A lone tryptophan near the start of the target chain marks one end of the binding site, a spread of mostly helical surface mixing nonpolar and charged side chains. The target is an ArnR1-like winged helix-turn-helix domain-containing protein from Candidatus Marsarchaeota group 2, or possibly one domain of it.

Target sequence: MTENKGSLKWRKRFFSYTELRRKRRTGAVLLRDILVAAERGAKKTHIMFGSNMNPLVLKRYLEFGMQHGLLTQRANYYFTTEKGKEFLKCFNKLEELMSTISDVEQQLTKLLE

The starting design is an 89-residue minibinder with three helices: SIFGNKNLAQFPLDLLDNLLEIIDEVEASESEKRRLRSRARSAKRVVRANAKEDNALNKIFMDLDEKVAKWRAEAKEMGGPIGEAILAQ

Folding the sequences together gives this model.
Amino acid sequence: MTENKGSLKWRKRFFSYTELRRKRRTGAVLLRDILVAAERGAKKTHIMFGSNMNPLVLKRYLEFGMQHGLLTQRANYYFTTEKGKEFLKCFNKLEELMSTISDVEQQLTKLLE
Amino acid sequence: SIFGNKNLAQFPLDLLDNLLEIIDEVEASESEKRRLRSRARSAKRVVRANAKEDNALNKIFMDLDEKVAKWRAEAKEMGGPIGEAILAQ
């Protein structure tokens, strides 16, 4: 397919946003999965097993979550804090926004073919 | 650079303005253009409505992005089974 000037213009802007959101979404999805798993309390092994996560990666994400106050640890259990629940709400809003942008991008792509 | 933009509320607003600009340029029925504009403008209202409350959480998102980038760079330089396992996540 031959690209025209209008198509190239919007592709640069869409591709930049899409790439940023893909990278951020991938990392944030792992953190989101941990926070969901820990909402009612979860052991480290339960989180690792349920998310199929490498132990080193899980350790880094748990430390990150506790450093930012998204998780707390009591005995062998991790619990999502109130701040962690607010983070999940923010993540869900961003996912909805991303879905809306992606849908508009897809419809515009069809119109520009 | 998009990755260096620290104002996460302004970045989605700029992208939605770009979408509105493209919608004005496409050959489509006015009915379809109105539907697409409505969706983009509604998304802008959501971004603006949450900009203040989301600021501290946006800083956490930005710190996570930086740390994941550092962890992946370290894994790439490290190589071997441990590096490959980290990069596979």

Nothing here rests on a binding measurement; every structure and effect is a prediction. Each mutant carries one mutation in the binder and is compared with the baseline, the best design up to that point.

R35A, in helix 2, is predicted to bind about as well as the baseline. The arginine hydrogen-bonds to target Q107, whereas alanine has no lasting contact. That bond seems dispensable, perhaps because water can satisfy the same polar groups. A tie leaves the baseline unchanged, so R35 stays.

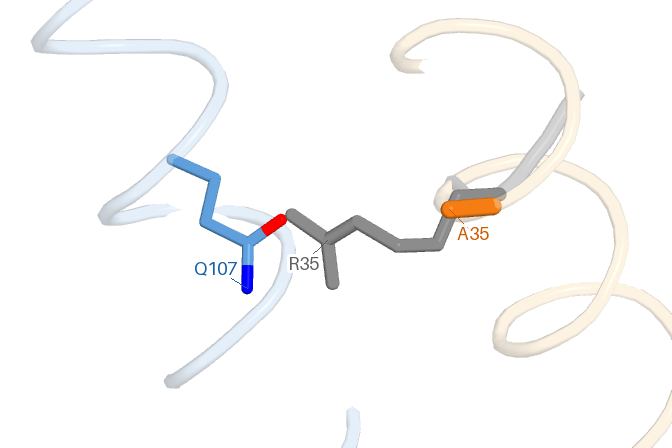
R35A beside target Q107, with the old side chain in gray, the new in orange and the target in blue. Only one of the repeated predictions is pictured each time, with dashes for its possible hydrogen bonds; the discussion ignores those that don't recur across predictions.

L16I, in helix 1, is neither favored nor disfavored by the calculation. Both isomers rest against target I101, so this nonpolar contact appears to accept either branching pattern, even though binder N18 stops packing against target R13.

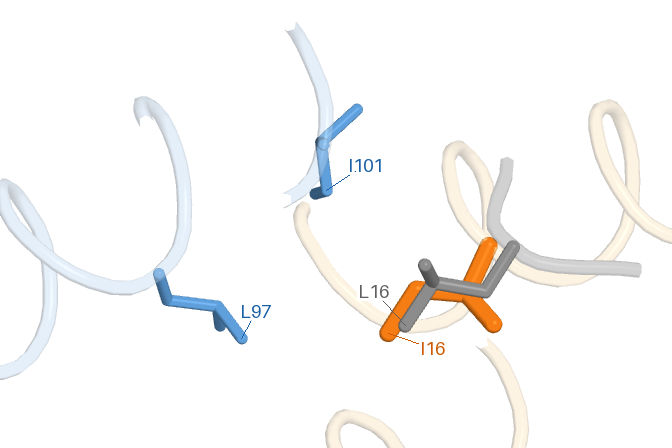
L16I with target L97 and I101.

L64Q, in helix 2, is expected to hurt badly and is dropped. The leucine nestles among target A28, L31, Y61 and F64; with glutamine, the binder cannot be placed reliably on the target. The likely cause is the cost of burying a polar amide among nonpolar groups, though there are no trustworthy new contacts to inspect.

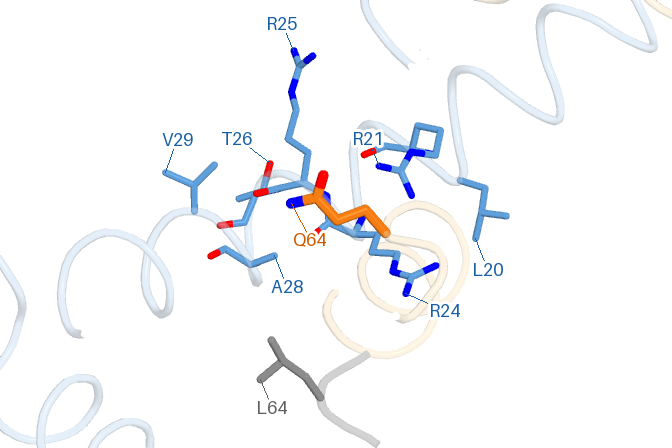
L64Q laid onto the baseline's pose, with nearby target residues including R24, T26, A28 and V29.

P12F, in helix 1, is predicted to bind far better and joins the baseline. Proline reaches only target L97, while phenylalanine spreads across L20, L94, L97, M98 and I101. The large ring probably buries hydrophobic surface that proline leaves uncovered, and removing proline may also suit the helix. Packing shifts elsewhere too, with binder L64 trading target A28 for G27.

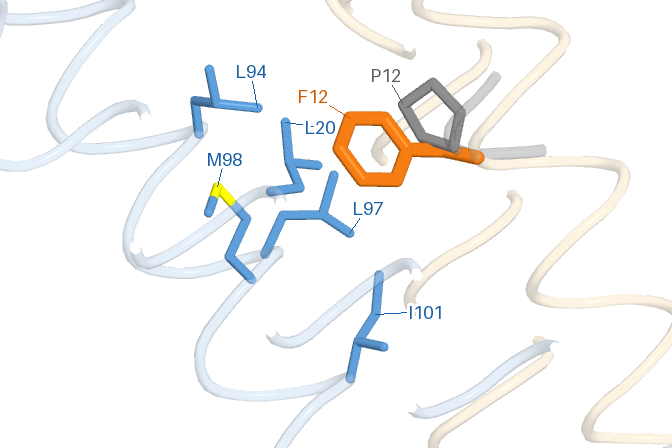
P12F with target L20, L94, L97, M98 and I101.

F61Q, in helix 2, leaves predicted binding about level with this new baseline. The ring lies against target R24, A28, F87 and F91, whereas glutamine only grazes A28. The contacts do not explain why losing so much packing costs so little.

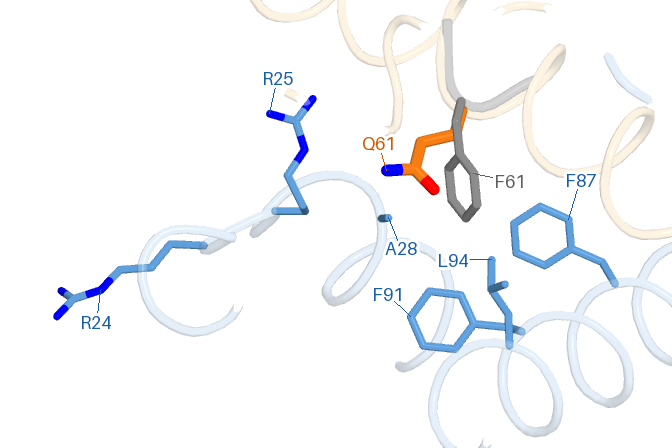
F61Q among target residues including R24, A28, F87 and F91.

N58M, in helix 2, is disfavored by the calculation and is set aside. Neither side chain holds a steady contact with the target. Elsewhere, binder F61 loses target R24 while other packing appears, such as binder F11 against target Y17, but these shifts offer no clear explanation.

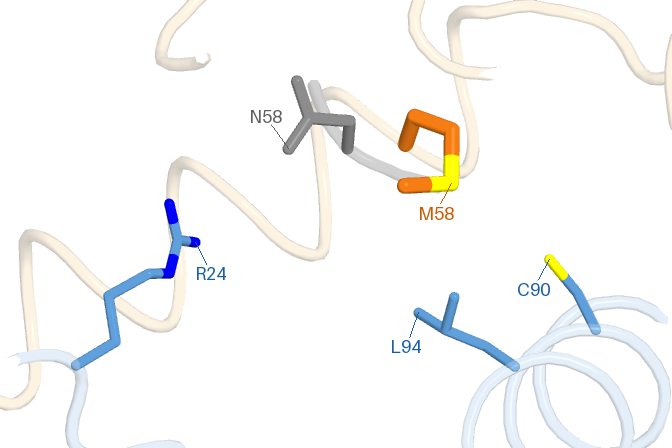
N58M with target R24, C90 and L94.

D54F, in helix 2, is expected to help and is carried forward alongside P12F. Aspartate merely brushes target C90; phenylalanine settles against C90, K93, L94 and L97. A ring plausibly suits these nonpolar residues and the lysine's hydrocarbon stem better than a carboxylate does. Binder E53 also leaves target C90 and the like-charged E86, which may ease some repulsion.

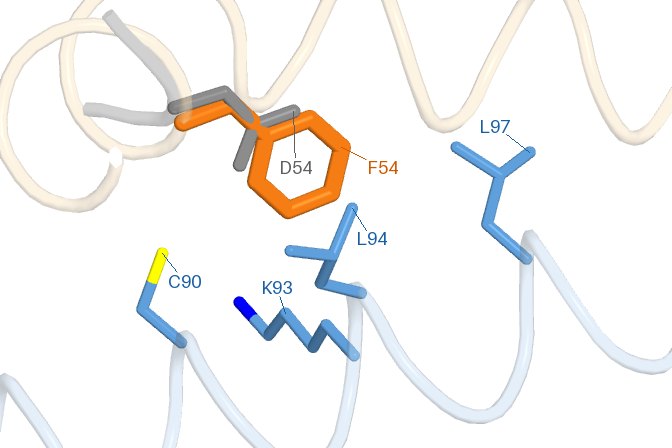
D54F with target C90, K93, L94 and L97.

With N50W, in helix 2, the prediction hardly moves. A hydrogen bond to target K93 gives way to packing against K89, C90 and K93, and binder V46 gains contact with that same K93. The added packing may simply offset the lost bond.

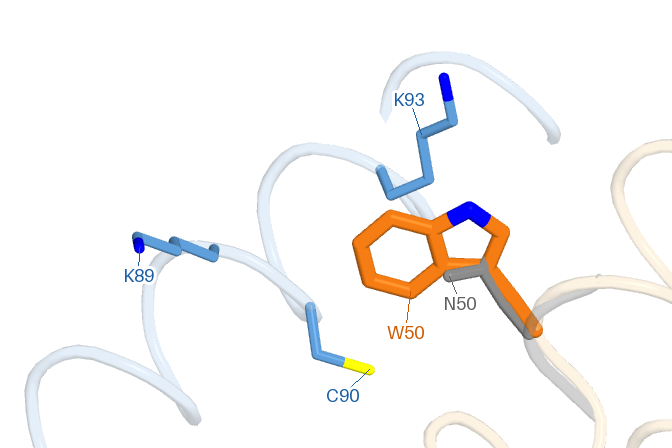
N50W with target K89, C90 and K93.

N18Q, in helix 1, is expected neither to help nor to hurt. The longer amide still leans on target R13 but loses the hydrogen bond to it, suggesting that this bond contributes little.

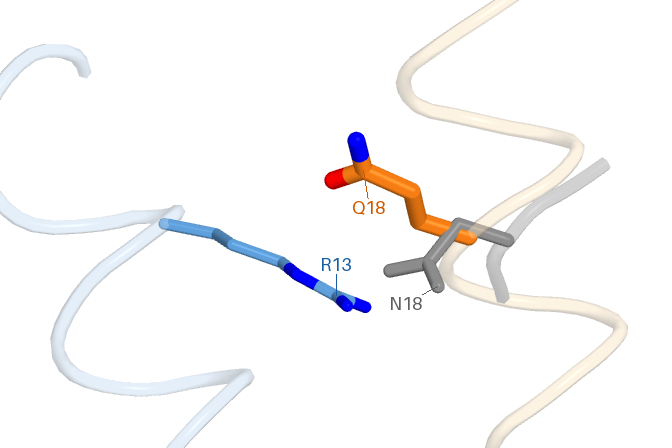
N18Q beside target R13.

The calculation is indifferent to D65E, in helix 2. Neither acid engages the target steadily in this background, so an extra methylene with the same charge presumably has little to alter.

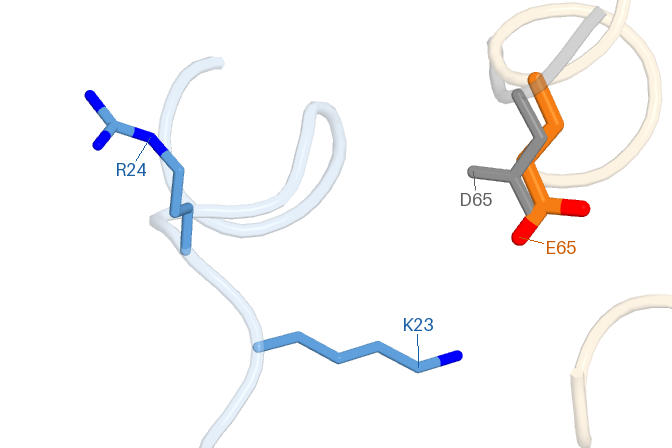
D65E with target K23 and R24.

R39T, in helix 2, is predicted to bind much like the baseline. Arginine forms a salt bridge with target D103, while the shorter threonine touches V104 instead. Pairing charges requires stripping water from them, which may leave this bridge with little net value.

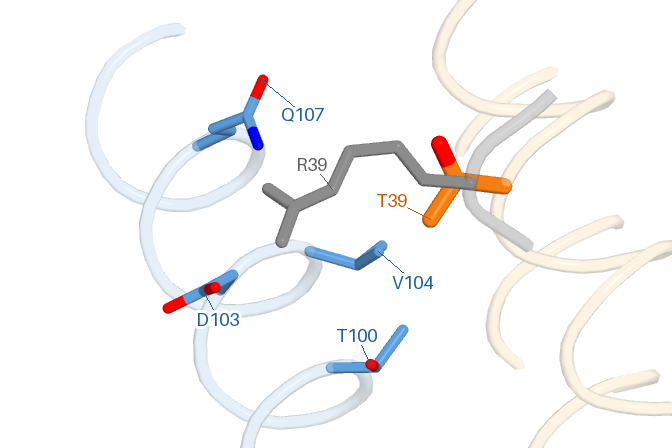
R39T with target T100, D103, V104 and Q107.

F54Y, in helix 2, comes out even in the calculation, so F54 stays. Tyrosine meets the same target residues, C90, K93, L94 and L97. The shared ring probably does the work, and the hydroxyl appears tolerated.

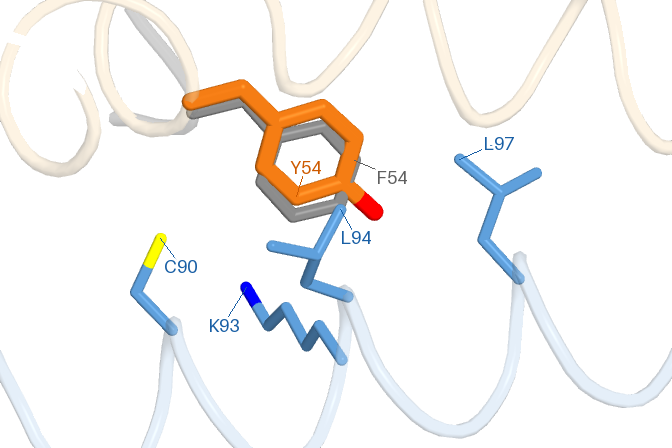
F54Y with target C90, K93, L94 and L97.

I22V, in helix 1, has no clear effect on predicted binding. The smaller valine keeps target W10 and L108 but loses F14, and binder E25 slips off target W10. This end of the interface seems to tolerate a little trimming.

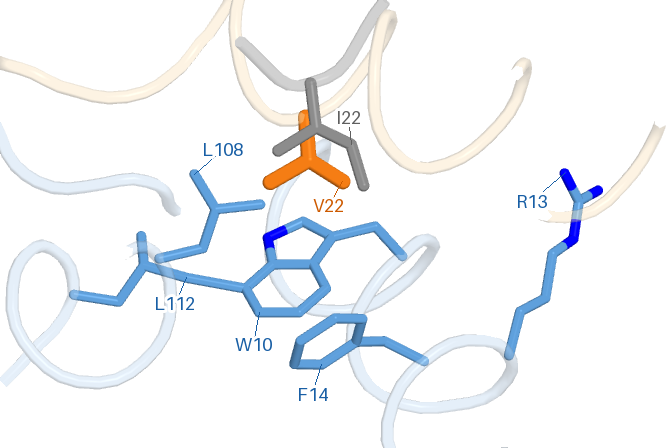
I22V among target residues including W10, F14 and L108.

For F61L, in helix 2, expected binding is essentially unchanged. In the current baseline the ring meets target A28, F87 and F91; leucine retains only A28. Together with F61Q, this suggests that the position does not need an aromatic side chain.

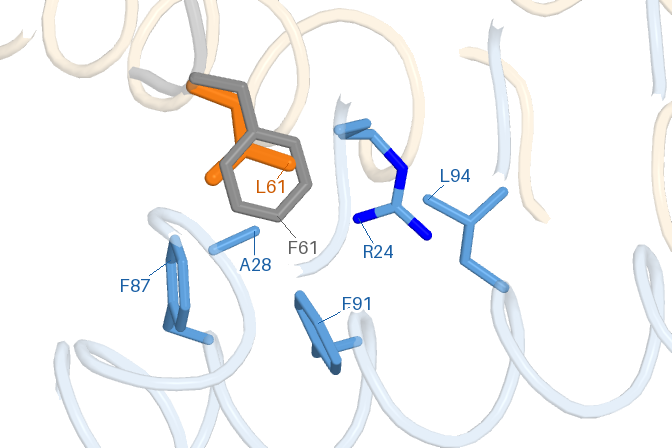
F61L among target residues including A28, F87 and F91.

A85S, in helix 3, is predicted to be neutral. Alanine scarcely reaches target N54, in a loop, and serine adds a hydrogen bond to it. The new bond may only replace those both partners would make with water.

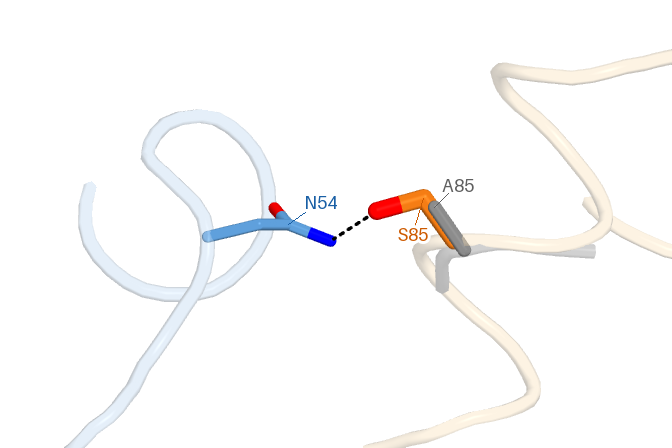
A85S beside target N54.

L36V, in helix 2, ties with the baseline in the calculation. Valine keeps the leucine's contact with target Q107 and adds L108. Meanwhile binder L19 gains target L108 and binder V26 loses it, so packing seems redistributed with no net gain.

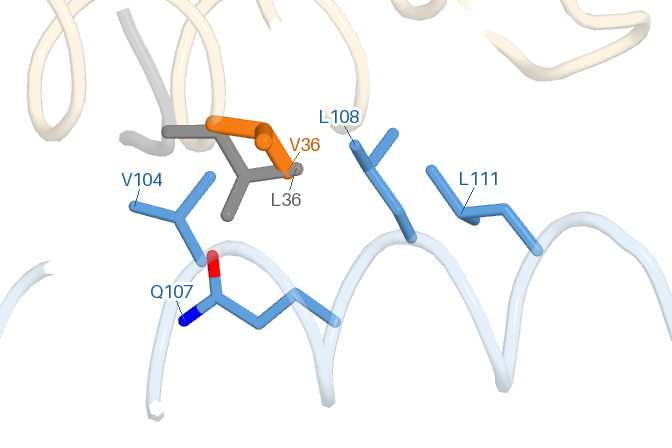
L36V with target V104, Q107, L108 and L111.

R39H, in helix 2, is expected to make little difference. Histidine gives up the salt bridge to target D103 and only skims T100 and V104. As with threonine, the bridge appears expendable, here even without firm packing to replace it.

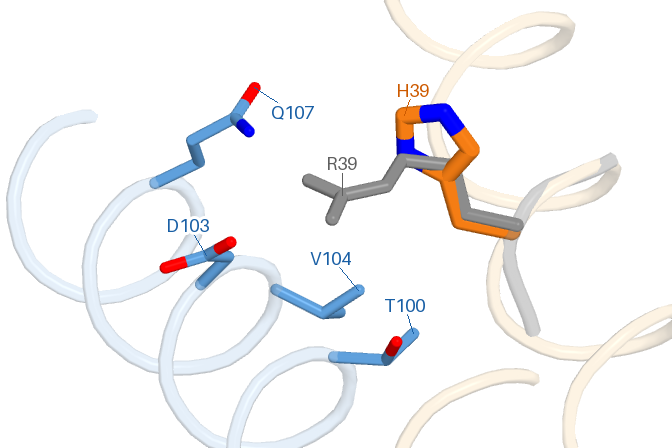
R39H with target T100, D103, V104 and Q107.

The best design overall carries P12F and D54F and is predicted to bind far better than the start, with a confidently modelled interface.

Final sequence: SIFGNKNLAQFFLDLLDNLLEIIDEVEASESEKRRLRSRARSAKRVVRANAKEFNALNKIFMDLDEKVAKWRAEAKEMGGPIGEAILAQ

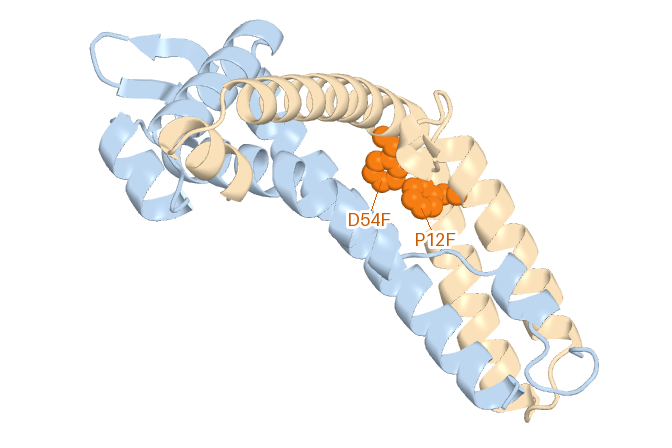
The final complex, with the target in pale blue, the binder in pale orange and the side chains from P12F and D54F as orange spheres.

The predictions favor a binder that covers the target's nonpolar helical stripe from C90 to I101. At binder position 12, phenylalanine does this against target L94, L97, M98 and I101. At binder position 54, phenylalanine or tyrosine serves against target C90, K93, L94 and L97. A second patch, around target L31, Y61 and F64, favors keeping the nonpolar leucine at binder position 64.

Binder positions 16, 22 and 36 accept the similar aliphatic residues tried, and position 61 can do without its ring. Individual hydrogen bonds or salt bridges from binder positions 18, 35, 39, 50 and 85 have little apparent effect on predicted binding. What the calculation disfavors in the binder is polar glutamine at 64, methionine at 58 for reasons that remain unclear, and proline at 12 or aspartate at 54, where an aromatic ring can reach more of the target's hydrophobic surface.